The target is a Bacillota nucleotidyltransferase (a nucleotide binding domain protein), or possibly one domain of it: MNIERLREKREAYRKAVLRLKEALDEDSSNPLLYDGVIQRFEFTYELAWKLMKAYLEYEGIAEVSSPRAAFKEAFAAGLIFEGDVWIDMIGDRNLAAHTYNEEMAKEIYGRIKEKYFKQFVAFGARMAEVTK

The starting design is a 64-residue minibinder: MSIPLEEFERLLEAILRADAEGDEEEAKRVLRELLKHVSIEAILSYLELMGFPPPKAVKEAAAQ

This is the structural model for those sequences.
């Protein structure tokens, strides 16, 4: 992994965060809102931990092969600051991968909006800093 | 970042408030403090991802 490839992954992640922001800003009366936000959360989540993996390997800090391992090592490396919130995402990512009813979708949406989105933003800002 | 996210957000909010009030000297003062702990790239990325236009002081610092 070279720095240019790492920057490409950072840019893909940045775009995913922006698309999630767009979905979160949409009119809540749209019945597709929750599913659209959850799909973009899933995608952003996957790109986040894979970007952590790529960075940790590039810096020679760690080799990780799971989201949980990536979050632990990223916290230790100073890439993320609320490790417990990132660990909570694992549960919601698993729920999002399965069939869920509208009430579950609303609950997951609420956590994305109120807790998870700001974590994605903070991680993105940190990655912009460390990969400039 | 070498500071907690809460402190980063507090300082950035102070910059945004000072800019909205036209207090350029206060915005620059707080930005100088924030830049001791984070890079301009982190500040610009955070503002973009949160949907905030960059304040004047931040734009000027980024142009350097």
């Amino acid at each position: 992994m070279n720095i240019e490839r790492l920057r490409e992954k950072r840019e893909a992640y940045r775009k995913a965060v922006l698309r999630l922001k767009e979905a979160l800003d949409e009119d809540s009366s749209n019945p597709l809102l929750y599913d659209g936000v959850i799909q973009r959360f899933e995608f952003t989540y996957e790109l986040a931990w894979k970007l952590m993996k790529a960075y940790l390997e590039y810096e020679g800090i760690a080799e990780v092969s799971s989201p949980r391992a990536a979050f632990k090592e990223a916290f230790a490396a100073g890439l993320i600051f609320e490790g417990d919130v990132w660990i909570d995402m694992i549960g919601d990512r698993n729920l999002a991968a399965h069939t869920y009813n509208e009430e579950m979708a609303k609950e997951i949406y609420g956590r994305i909006k109120e807790k998870y989105f700001k974590q994605f933003v903070a991680f993105g800002a940190r990655m912009a800093e460390v990969t400039k | 970042m070498s500071i907690p996210l809460e402190e980063f957000e507090r300082l950035l909010e102070a910059i945004l408030r000072a800019d909205a009030e036209g207090d350029e000297e206060e915005a620059k003062r707080v930005l100088r403090e924030l830049l001791k702990h984070v890079s301009i790239e982190a500040i610009l990325s955070y503002l973009e991802l949160m949907g905030f236009p960059p304040p004047k002081a931040v734009k000027e610092a980024a142009a350097q």

The site lies mostly on two helical stretches of the target. One supplies Arg14, Val17, Leu18 and Lys21, and the other Lys118, Val121, Ala122, Gly124, Ala125, Ala128 and Glu129, with Phe81 and Lys132 in nearby loops. None of the binders here has been made or tested, so every structure and binding effect is a prediction.

With L5F and S45F, predicted binding improves. On the binder's first helix, Leu5 touches only target Ala122, while Phe5 also reaches Lys118 and Val121. On its third helix, Ser45 meets only target Ala125, while Phe45 spreads across Arg14, Gly124, Ala125 and Ala128. Glycine and alanine plausibly leave room for a ring, though neither mutation can take the credit alone. Elsewhere, binder Glu9 loses its salt bridge to Lys118, and binder Met50 shifts from Val121 to Lys21. This variant becomes the running best.

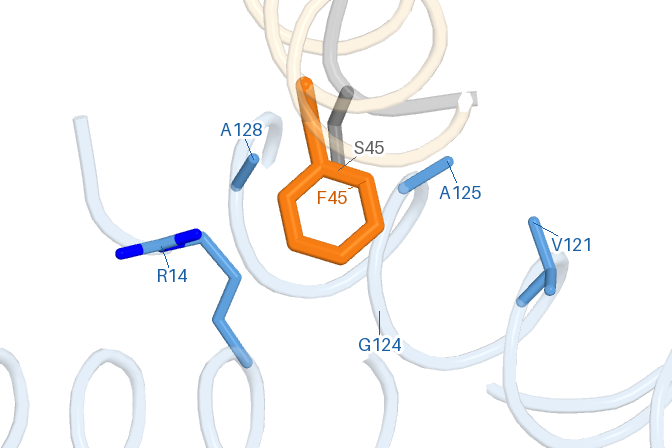
S45F, with the old side chain in gray, the new one in orange, and target Arg14, Val121, Gly124, Ala125 and Ala128 in blue. Only one of the repeated predictions is pictured each time, with dashes for its possible hydrogen bonds; the description keeps to bonds found in a majority of the models.

L49F, when placed in the running best, shifts predicted binding sharply for the worse. Leu49, on the binder's third helix, rests against target Val17, Leu18 and Val121. The variant cannot be placed reliably on the target, perhaps because a rigid ring is too bulky for this hydrophobic patch.

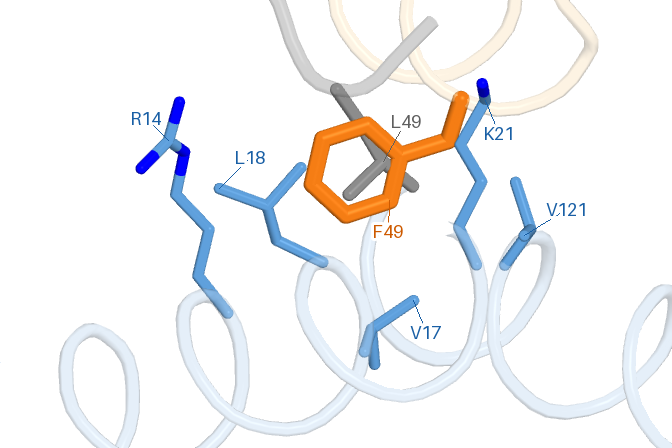
L49F beside target Arg14, Val17, Leu18, Lys21 and Val121.

According to the prediction, the variant with F45Y and M50A binds far worse than the running best. It adds a hydroxyl to the ring covering target Gly124 and Ala125, and trims away the side chain that meets target Lys21. No dependable complex emerges, and either mutation could be responsible.

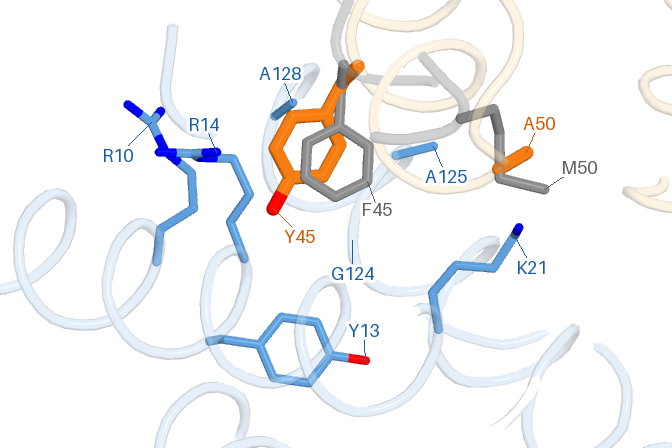
F45Y and M50A with target residues including Arg14, Lys21, Gly124 and Ala125.

With E41N, modelled binding weakens greatly. Binder Glu41 lies against target Ala128 and Lys132, and the variant's position is uncertain. Asparagine is shorter and neutral, so it may give up both reach and an attraction to the lysine.

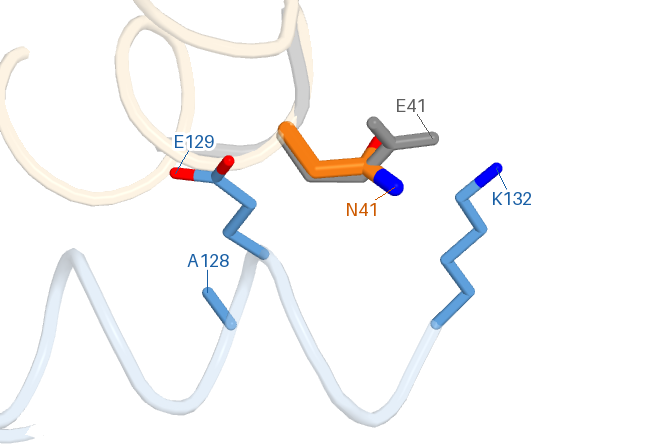
E41N near target Ala128, Glu129 and Lys132.

Placing F5A in the running best brings a large unfavorable shift in predicted binding. Binder Phe5 covers target Lys118, Val121 and Ala122, a span that alanine's methyl group probably cannot fill. Without the ring, no clear binding arrangement appears.

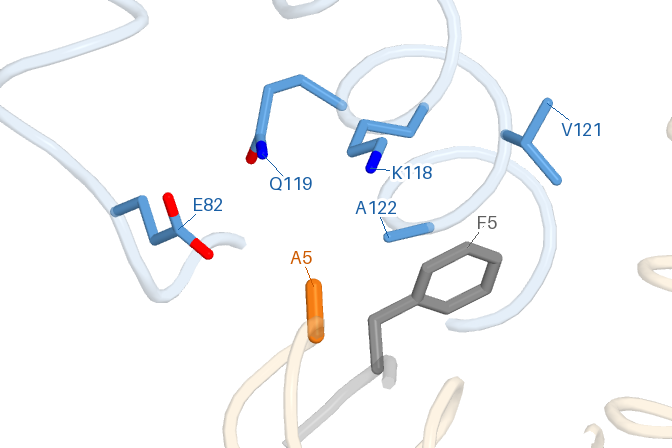
F5A with target residues including Lys118, Val121 and Ala122.

The V38N variant is predicted to bind far worse than the running best. Val38 sits in a binder loop and only grazes target Glu129, so contacts do not explain why the variant lacks a reliable fit. The valine may support the binder's own fold.

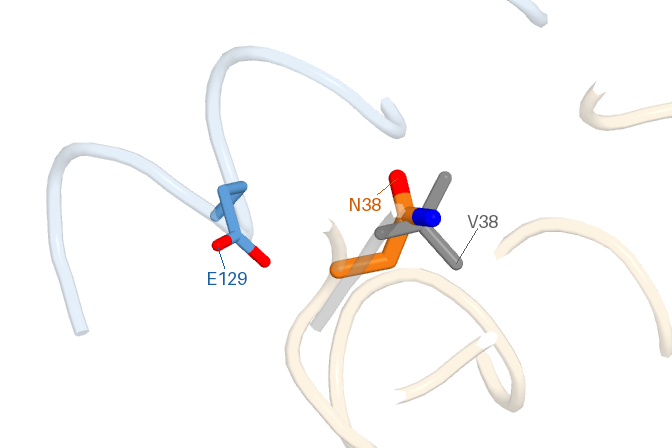
V38N next to target Glu129.

With V38H, computed binding also falls steeply, and the complex is again unresolved. Histidine and asparagine differ in size, but both are more polar than valine and lack its branch near the backbone. That suggests this loop depends on a compact hydrophobic residue.

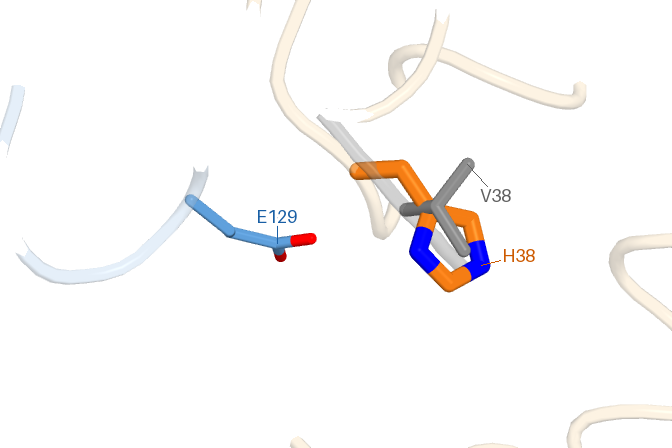
V38H next to target Glu129.

F5Y and F45Y, introduced together, move predicted binding far below that of the running best. Both binder phenylalanines lie on largely nonpolar surface, around target Val121 and Ala125 respectively. Burying hydroxyls there without hydrogen-bond partners could be costly, but there is no trustworthy structure to confirm this or to separate the two mutations.

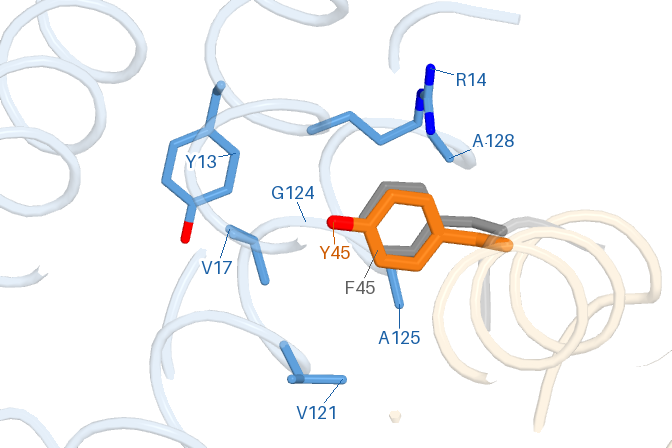
F45Y among target residues including Arg14, Val121, Gly124, Ala125 and Ala128.

By the prediction, the M50W variant binds much more weakly than the running best. Flexible Met50, on the binder's third helix, leans on target Lys21. Tryptophan's broad, stiff rings may not fit the same space, though the variant's placement is too uncertain to show a clash.

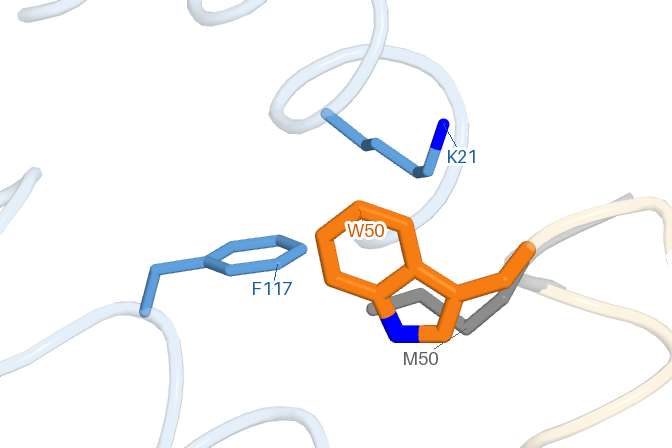
M50W beside target Lys21 and Phe117.

With F5L and F45T, predicted binding holds about steady. Binder Leu5 touches target Phe81 and Ala122, giving up Lys118 and Val121, while binder Thr45 keeps only Ala125 and Ala128. New contacts may compensate: binder Tyr46, Glu48 and Met50 reach target Ala125, Leu18 and Val121, respectively. The two rings are apparently not the only way to cover this surface, but the running best keeps them.

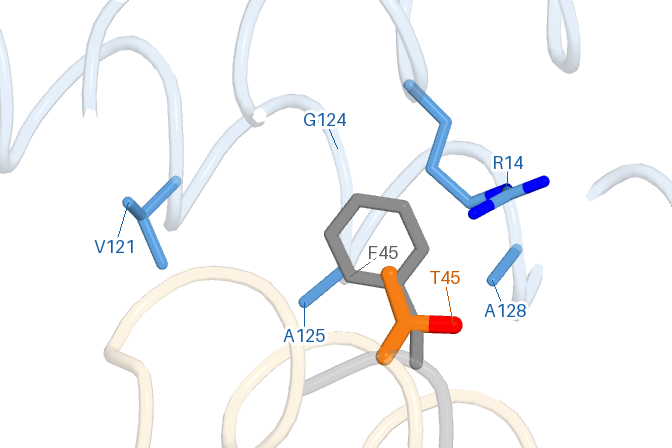
F45T facing target Arg14, Val121, Gly124, Ala125 and Ala128.

E6D, when placed in the running best, shifts predicted binding favorably. Glu6, on the binder's first helix, forms a salt bridge with target Lys118 but also sits near the negative charge of target Glu82. Aspartate, one carbon shorter, keeps the bridge without that close approach, which likely eases repulsion. Asp6 is carried forward.

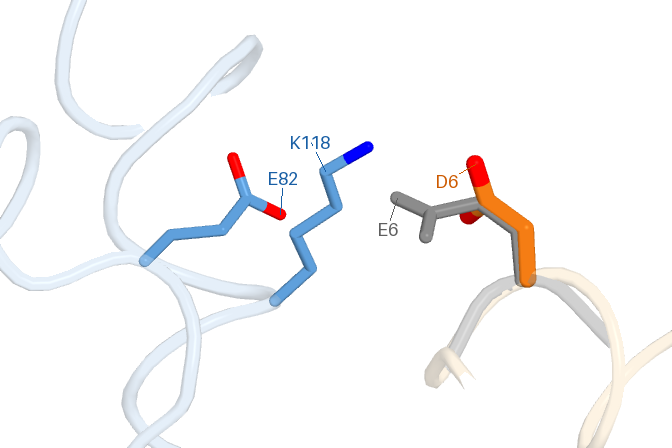
E6D with target Glu82 and Lys118.

According to the prediction, the L49I variant binds better than the running best. Binder Ile49 holds on to target Val17 and Leu18 but lets go of Val121, which binder Phe45 now reaches. Moving the branch closer to the backbone may help these neighbors share the surface. The gain comes even though binder Met1 and Ala42 lose contact with target Phe81 and Glu129, respectively. Ile49 joins the running best.

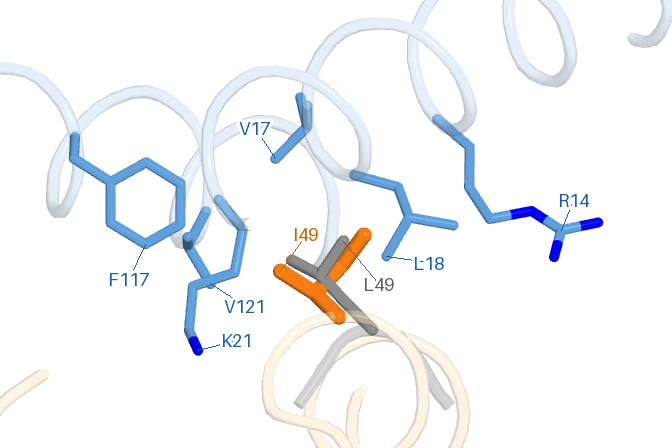
L49I among target residues including Val17, Leu18 and Val121.

With E48Y, modelled binding stays roughly level. Glu48, on the binder's third helix, lies along target Arg14 and forms a salt bridge with it. Tyrosine loses the charge pairing but still touches Arg14 and adds target Leu18, apparently an even trade. The running best retains Glu48.

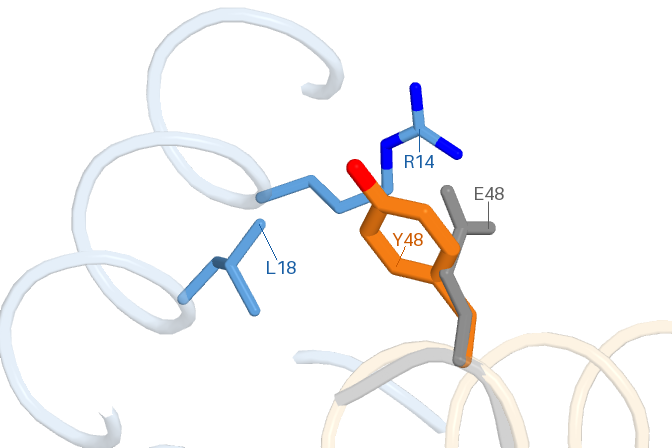
E48Y beside target Arg14 and Leu18.

Adding E41N and A42L to the running best sets predicted binding far back, leaving no credible docked structure. Binder Glu41 had met target Ala128 and Lys132, and binder Ala42 had met Ala125. E41N was already damaging alone in an earlier design, so this pair says little about the leucine.

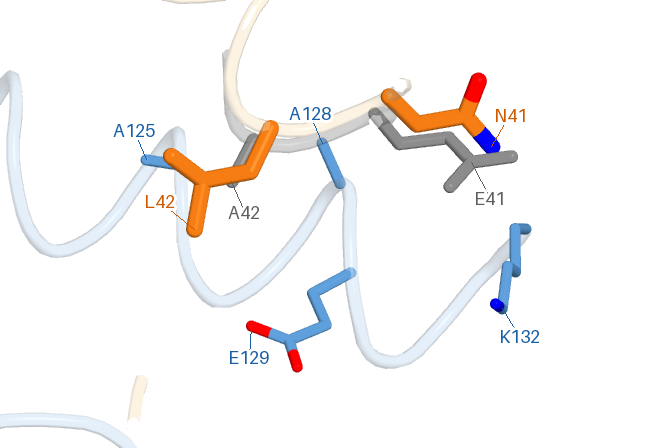
E41N and A42L near target Ala125, Ala128, Glu129 and Lys132.

The variant with F45V and I49L is expected to bind worse than the running best. Binder Val45 touches only target Ala128, a remnant of the ring's broad footprint, while Leu49 regains target Val121. Binder Phe5 also slips off target Lys118 and Val121. Reduced coverage is a plausible cause, but I49L undoes an earlier gain, so valine's share is unclear.

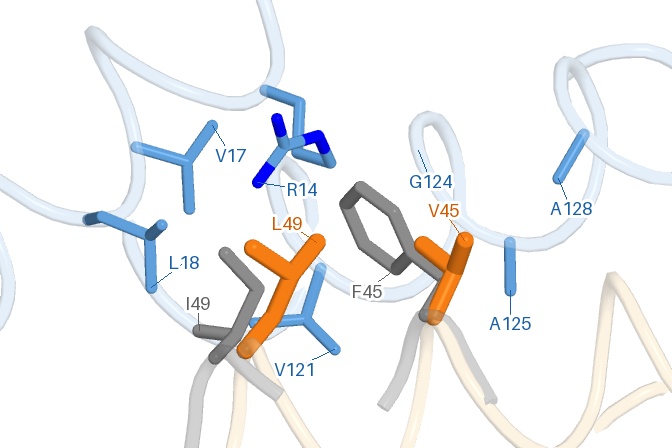
F45V and I49L with target residues including Val17, Leu18, Val121 and Ala128.

With A42M, predicted binding weakens drastically. Ala42, on the binder's third helix, sits directly against target Ala125. Facing alanines let helices approach closely, and a long methionine could wedge them apart, which would account for the lack of a well-defined complex.

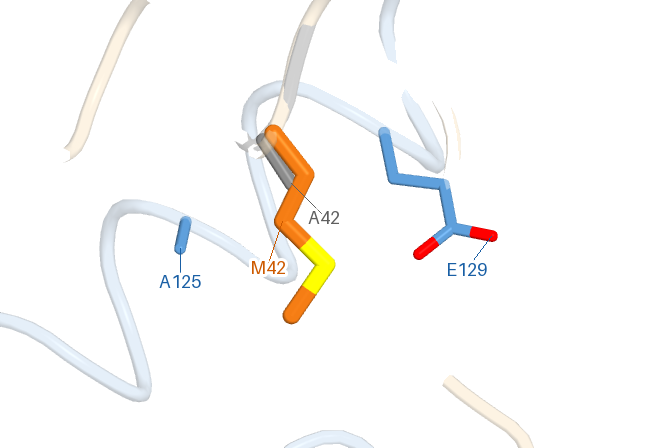
A42M facing target Ala125 and Glu129.

I49Y, set into the running best, causes a large drop in computed binding. Tyrosine replaces the binder isoleucine that fits against target Val17 and Leu18, and no convincing arrangement results. Together with L49F, this suggests the patch suits a branched aliphatic side chain better than an aromatic one.

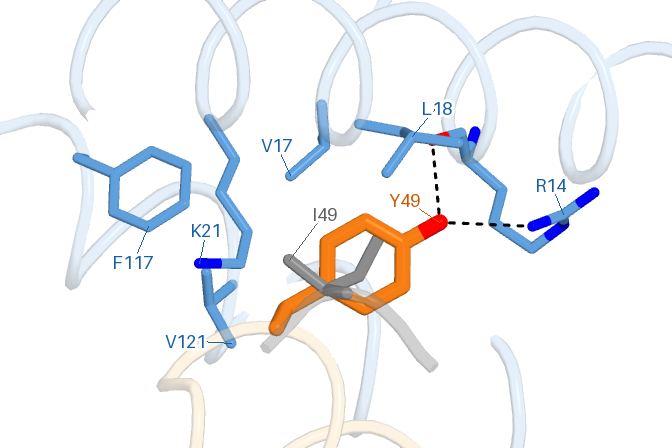
I49Y among target residues including Val17, Leu18, Lys21 and Phe117.

The prediction has the A42L variant binding far worse than the running best. Even with binder Glu41 intact, a leucine opposite target Ala125 leaves the binder without a reliable position. As with methionine, crowding is the likely reason.

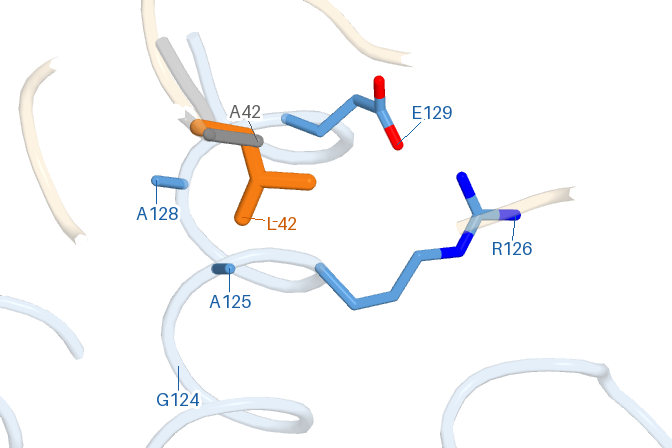
A42L laid onto the earlier design's pose, with target Gly124, Ala125, Arg126, Ala128 and Glu129.

The best design overall carries L5F, E6D, S45F and L49I. It has a confidently modelled interface and is predicted to bind far better than the starting design.

Its sequence is: MSIPFDEFERLLEAILRADAEGDEEEAKRVLRELLKHVSIEAILFYLEIMGFPPPKAVKEAAAQ

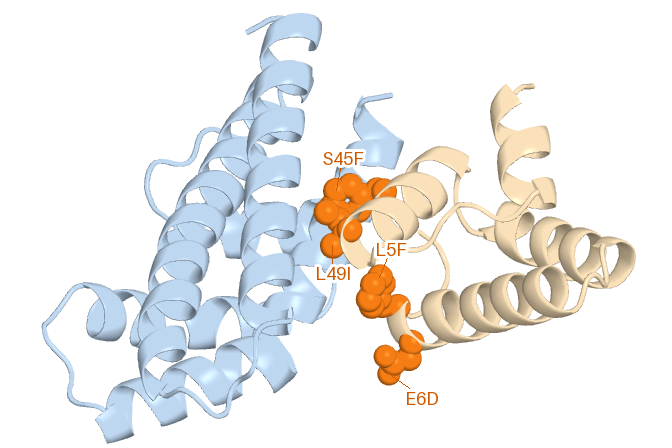
The whole final complex, with the target in pale blue, the binder in pale orange, and side chains that differ from the start as orange spheres.

The predictions favor a binder that covers the target's nonpolar center with carefully sized side chains. Phenylalanines at binder positions 5 and 45 span the surface from target Lys118 to Ala128, although a leucine and threonine pairing does about as well where it was tried. Position 49 favors isoleucine over leucine against target Val17 and Leu18, and position 42 favors a small alanine opposite Ala125.

Around that center, the favored binder has a short acid at 6, pairing with target Lys118 while staying clear of Glu82. It keeps Glu41 by target Lys132, Met50 by Lys21 and Val38 in its loop, and accepts glutamate or tyrosine at 48 beside Arg14. Binder Met1 and Ser39 hydrogen-bond to target Glu129, and Tyr46 touches Val121, though no variant mutates them.

The predictions argue against aromatics at binder position 49, bulk at 42, tryptophan at 50, alanine at 5, asparagine at 41 and polar replacements at 38. Tyrosine at 5 or 45 is also suspect, though it appears only alongside other mutations.